Student: What surface does this minibinder cover on its target, SsrA-binding protein from the Microgenomates group?

Target: MKAVNKKALSDYEVLDKWQAGIVLTGAEVKSAKKGALSMSGSRVVVLDDGGKEEVWVVGMQISPYEYSGDEEYDPVRRRKLLLRRDEVHEMAGKMRQKGLTVVPLKCYNSRGLIKVELALVRGKKKYEKREELRKRSEKREIEQAYKKRRLN

Starting binder: DPLDPNWKQIAIPYDTKEELEAGIARLERLAEQNPNIVVPPQPEDDDGFWGSVYVKYDEKVIELILQ

A model of the two together, with the target as the first chain:
Amino acid sequence: MKAVNKKALSDYEVLDKWQAGIVLTGAEVKSAKKGALSMSGSRVVVLDDGGKEEVWVVGMQISPYEYSGDEEYDPVRRRKLLLRRDEVHEMAGKMRQKGLTVVPLKCYNSRGLIKVELALVRGKKKYEKREELRKRSEKREIEQAYKKRRLN
Amino acid sequence: DPLDPNWKQIAIPYDTKEELEAGIARLERLAEQNPNIVVPPQPEDDDGFWGSVYVKYDEKVIELILQ
Repeated sequence: MKAVNKKALSDYEVLDKWQAGIVLTGAEVKSAKKGALSMSGSRVVVLDDGGKEEVWVVGMQISPYEYSGDEEYDPVRRRKLLLRRDEVHEMAGKMRQKGLTVVPLKCYNSRGLIKVELALVRGKKKYEKREELRKRSEKREIEQAYKKRRLN
Repeated sequence: DPLDPNWKQIAIPYDTKEELEAGIARLERLAEQNPNIVVPPQPEDDDGFWGSVYVKYDEKVIELILQ
């Protein structure tokens, strides 16, 4: 399983990356392994409480596992992220720069462990975003025309 | 059963293989004293040093694991 935050890739320029563990319930692990999650609109926050830096993802949605019973479930509850200590310091320092933030890019299963790829990102300019969309549309139309010719 | 919906799966990163081995040994000692901690067979290293542990839903146990 590998889920990609397509909205973030559309909206942001990626400047740096880290791999993190995520603390999930057993039901959330089952949903995540099915790809029943969304990182769209999610962000990473670092909370510093008396010298202990904690890293959390907020706004990440994990769909309820349908066999978990009828307990109340918050699909967008905040979730703790685990990085190496030196990575937390590096990431927190870079996030302080103007115009930079950290978002999750990918959520994936690595040999039974659910991991999240985090990225330091900067917003794309309007011109850059429009140019990318134009190039994708042109490429798709060329590929479709090519396929029609090859089908004869 | 570690796959019970009340259990949390935790992947803990370490800087070195020695720290991973020491971390796993610490977790195993905690699990001997606390039935809400289960240390499964550890996955092979693929992108660094990652330890796997399951904890039953208890904020105090989670804090202890993450020390």

Tutor: It covers a largely hydrophobic patch around target V23, L82 and L113, bordered by basic R84, R111 and K115. The binder's first strand lies across it, with Q9 hydrogen bonding backbone to backbone with target L24. All structures and binding outcomes here come from a prediction model, not from measurement. Each variant is compared with the template, the best design so far.

Student: What does Q9K do to the binder?

Tutor: Predicted binding is far weaker. Q9 packs on target V29 and hydrogen bonds to the backbone of G112. With lysine, no reliable pose emerges, so a poor fit for its long, charged side chain is only an inference.

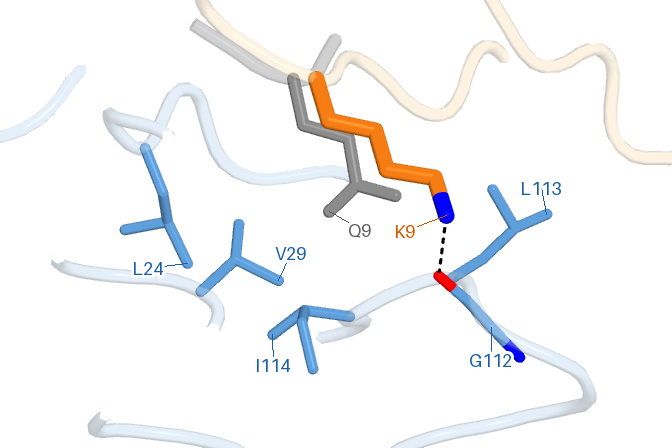
Q9K near target L24, V29 and G112, with the old side chain gray, the new one orange and target residues blue. Dashes in these pictures mark polar contacts in a single prediction; the description keeps to bonds found in a majority of the models.

Student: And A11P, in the same strand?

Tutor: It is predicted to bind much more tightly and becomes the template. Alanine reaches only target L113, whereas proline also packs against G21, I22, V23 and L82. Its compact ring probably fills this hydrophobic hollow and may stiffen the strand.

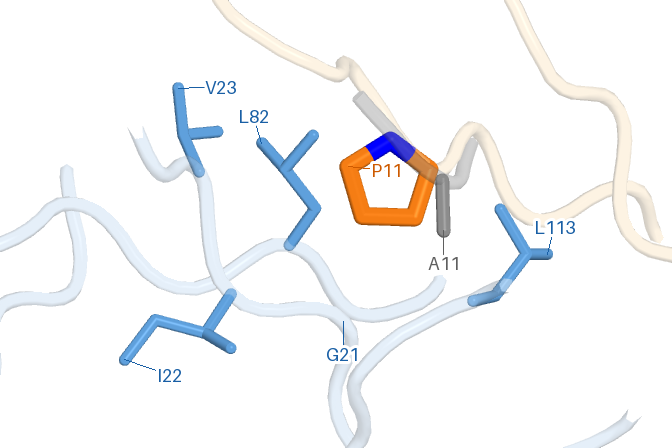
A11P among target G21, I22, V23, L82 and L113.

Student: What about P43W with W50L?

Tutor: Predicted affinity decreases sharply. Loop residue P43 rests on target R111, but tryptophan there finds no lasting contact. In the second strand, leucine keeps W50's contacts with target L113 and K115 but loses Q19, A20 and G21. A broad ring may cover that stretch better, though either substitution could be responsible.

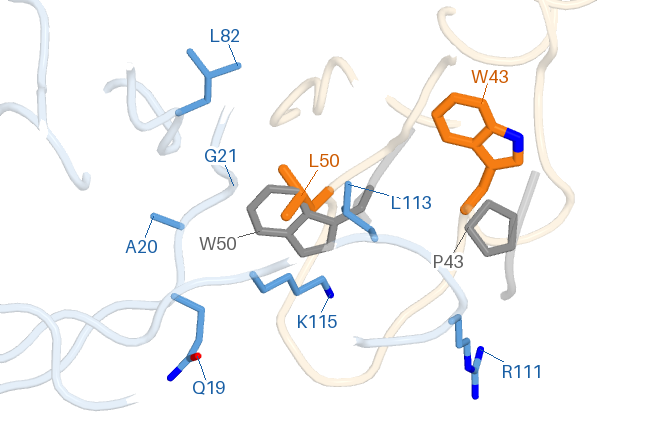
P43W and W50L with target Q19, A20, G21, R111, L113 and K115.

Student: D4Y together with P11Y?

Tutor: The pair is predicted to be very damaging, and the complex cannot be placed with confidence. Binder D4 only grazes target G26, while P11 sits in the hollow. Tyrosine may be too large there, but its effect is not isolated.

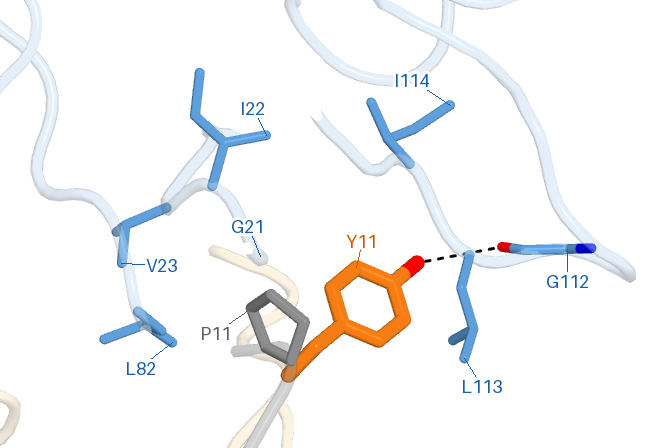
P11Y near target G21, I22, V23, L82 and L113.

Student: How does D4N fare?

Tutor: It is predicted to be tolerated, with no real gain, so the template stays. Asparagine brushes target G26 just as aspartate does, suggesting that charge matters little in this peripheral loop position.

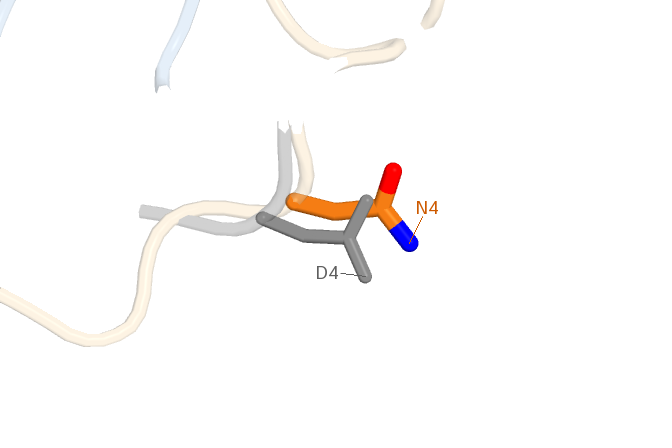
D4N, with no target residue close enough to draw.

Student: Suppose Q9L is combined with P11V.

Tutor: That variant is predicted to bind far more weakly. L9 keeps the bond to target L24 and packing on V29, but loses G112 and L113. V11 touches G21 and L113, giving up I22, V23 and L82. Hydrophobicity alone seems insufficient, although the effects cannot be separated.

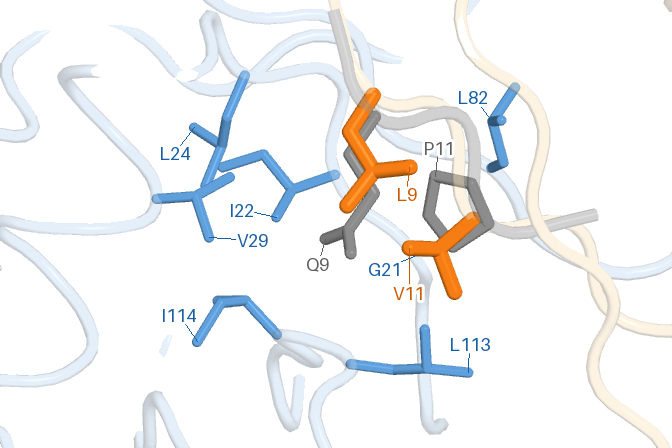
Q9L and P11V near target G21, I22, V29, L82 and L113.

Student: What follows from P13E and D45Q?

Tutor: They are computed to be strongly unfavorable together. Binder P13 packs on target L82, L83 and R84; glutamate retains only R84 and sits near the like charge of E87. Loop residue D45 hydrogen bonds to target S110 and forms a salt bridge with K115, while glutamine hydrogen bonds to both. That makes position 13 the likelier cause, though not a proven one.

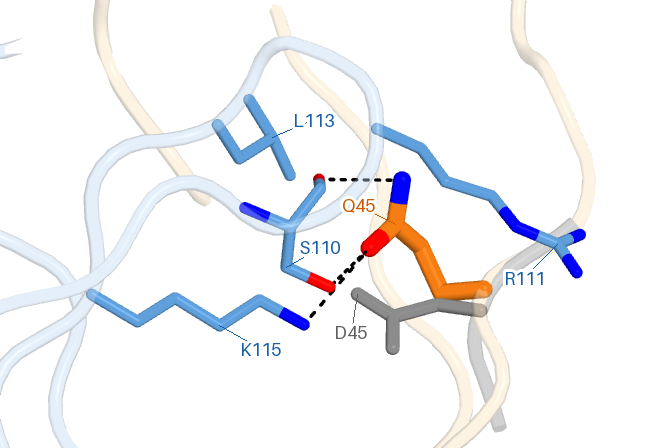
D45Q beside target S110, L113 and K115.

Student: And W7N with P13W?

Tutor: Predicted binding is much weaker, with no dependable pose. In the template, W7 bonds through its backbone to target G26, and P13 lies against L82 to R84. Tryptophan could crowd that site, but losing the ring at position 7 could also matter.

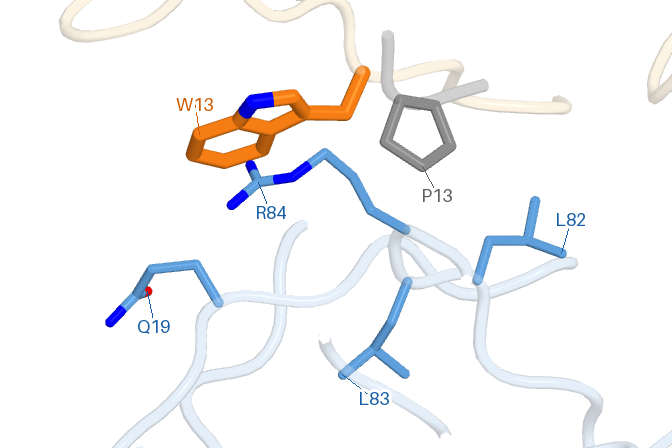
P13W near target L82, L83 and R84.

Student: What about P11N by itself?

Tutor: Predicted affinity decreases greatly. Asparagine keeps target L113 and adds a hydrogen bond to the I114 backbone, but loses G21, I22, V23 and L82. The polar bond apparently cannot replace proline's close packing.

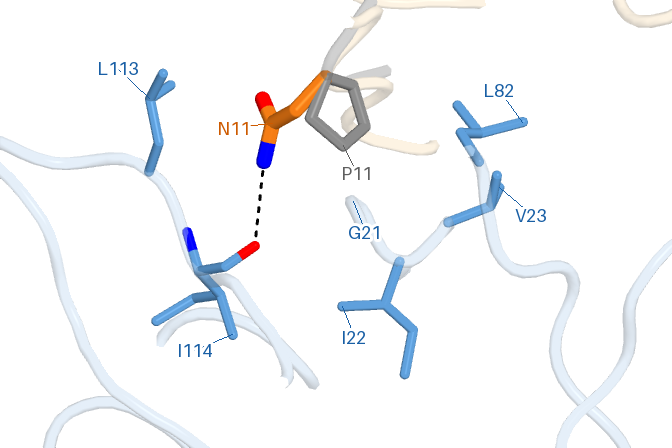
P11N among target G21, I22, V23, L82, L113 and I114.

Student: How do P5E and Q9A compare with the template?

Tutor: Predicted binding is about the same, and neither is kept. Loop position 5 stays marginal, with glutamate skimming target T25, A27 and S68. A9 preserves the backbone bond to L24 but loses V29, G112 and L113. Glutamine's side chain thus looks dispensable here, although P5E or a new backbone bond between binder D4 and target G26 may compensate.

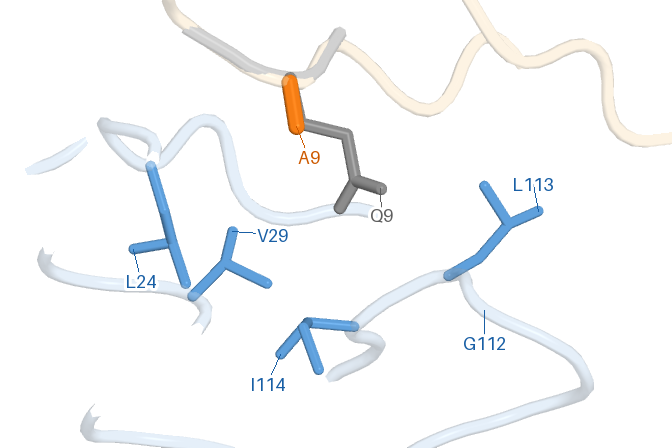
Q9A near target L24, V29, G112 and L113.

Student: S52E, in the second strand?

Tutor: This substitution is computed to be neutral and is not carried forward. Serine scarcely reaches target L113, and glutamate packs against it without evident benefit.

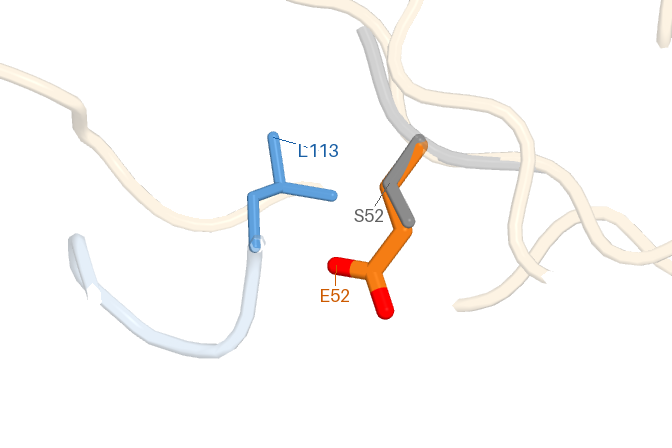
S52E beside target L113.

Student: What does the charge reversal D45K do?

Tutor: Predicted affinity is essentially unchanged, so the template stands. Lysine gives up target S110 and K115 and makes a backbone hydrogen bond with R111. Binder D46 takes over both lost interactions, suggesting that this acidic loop can rearrange to supply a substitute.

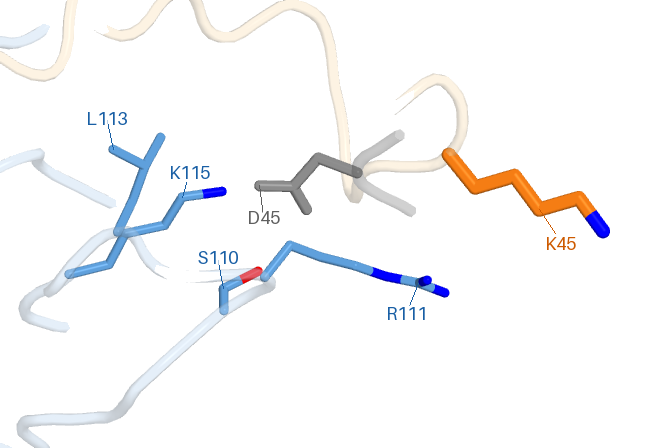
D45K near target S110, R111 and K115.

Student: And P2L with K8L?

Tutor: The pair is predicted to be advantageous and joins A11P in the template. Position 2 has no persistent target contact either way. Binder K8 packs on target V23, L24 and T25 but lies near positively charged R77. Leucine keeps V23 and T25 without that repulsion, a plausible explanation, although K8L is never tried alone.

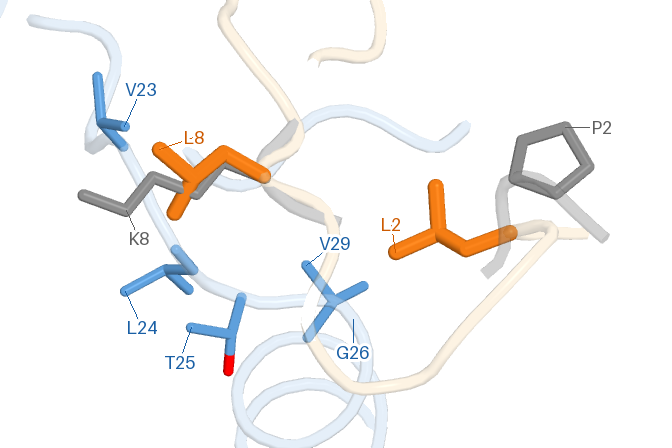
P2L and K8L with target V23, L24 and T25.

Student: What happens with P13Y and L66Y?

Tutor: This variant is predicted to bind much more weakly. Y13 keeps target R84 but loses L82 and L83. Binder L66, in the second helix, also packs on L82, whereas tyrosine merely grazes V23 and K80. The rings may be too bulky to settle around L82, but neither can be singled out.

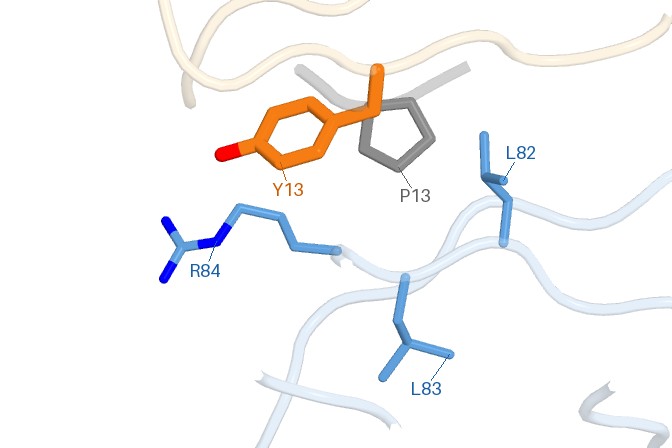
P13Y beside target L82, L83 and R84.

Student: And Q9Y?

Tutor: It is computed to be highly unfavorable. Tyrosine retains target L24, V29 and L113 but loses the hydrogen bond to G112, and binder P11 loses contact with L113. Since the Q9A variant also lacks the G112 bond, bulk disturbing the neighboring packing is the more plausible reason.

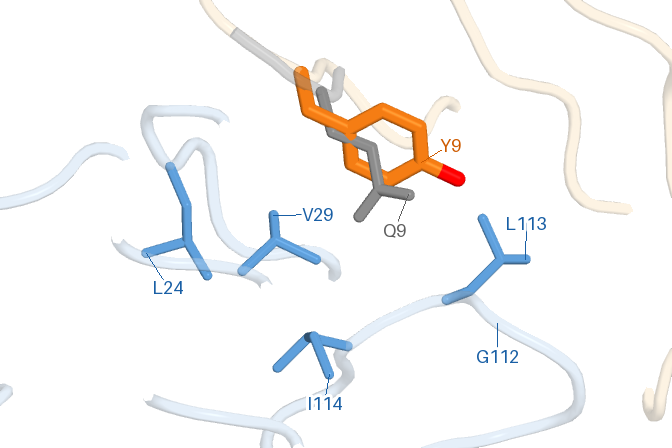
Q9Y near target L24, V29, G112 and L113.

Student: What about Q9Y together with P41E?

Tutor: Predicted binding is again far weaker than the template's. Loop position 41 makes no stable target contact as proline or glutamate. The same G112 bond and P11 packing on L113 disappear, so tyrosine probably accounts for the loss.

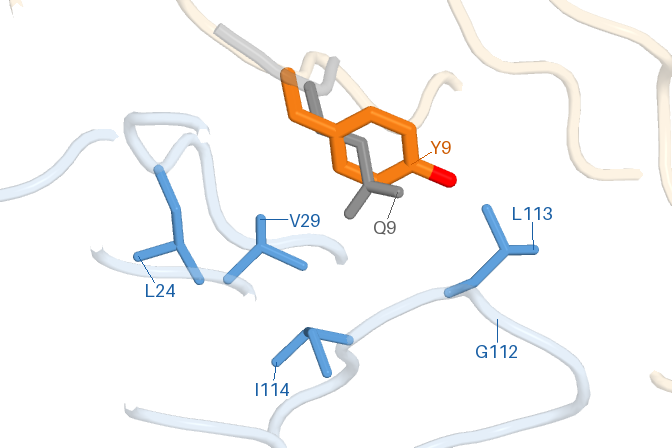
Q9Y in the variant with P41E, near target L24, V29, G112 and L113.

Student: Which design comes out best overall?

Tutor: The one carrying P2L, K8L and A11P. It has a confidently modelled interface and is predicted to bind far more tightly than the start.

Final binder: DLLDPNWLQIPIPYDTKEELEAGIARLERLAEQNPNIVVPPQPEDDDGFWGSVYVKYDEKVIELILQ

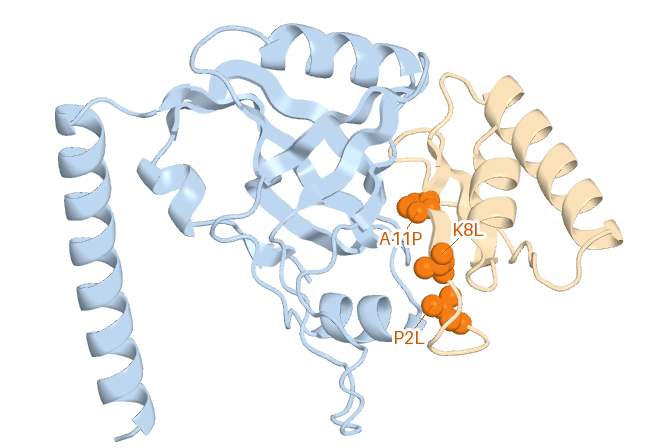
The final complex, with the target pale blue, the binder pale orange and side chains that differ from the start as orange spheres.

Student: So what does this target want from a binder?

Tutor: The predictions favor a strand that bonds backbone to backbone with target L24 and presents compact side chains. The clearest preference is proline at binder position 11, against target G21, I22, V23 and L113. Position 9 suits glutamine and appears to accept alanine, while position 8 seems to prefer leucine over a positive charge near target R77.

Evidence from paired substitutions also favors keeping binder P13 and L66 against target L82, and W50 over A20 and G21. Binder positions 4, 45 and 52 are more forgiving, though an acidic residue within reach of target K115 may be useful. The predictions argue against lysine or tyrosine at position 9, asparagine at 11 and, less certainly, large aromatic rings at 11 or 13.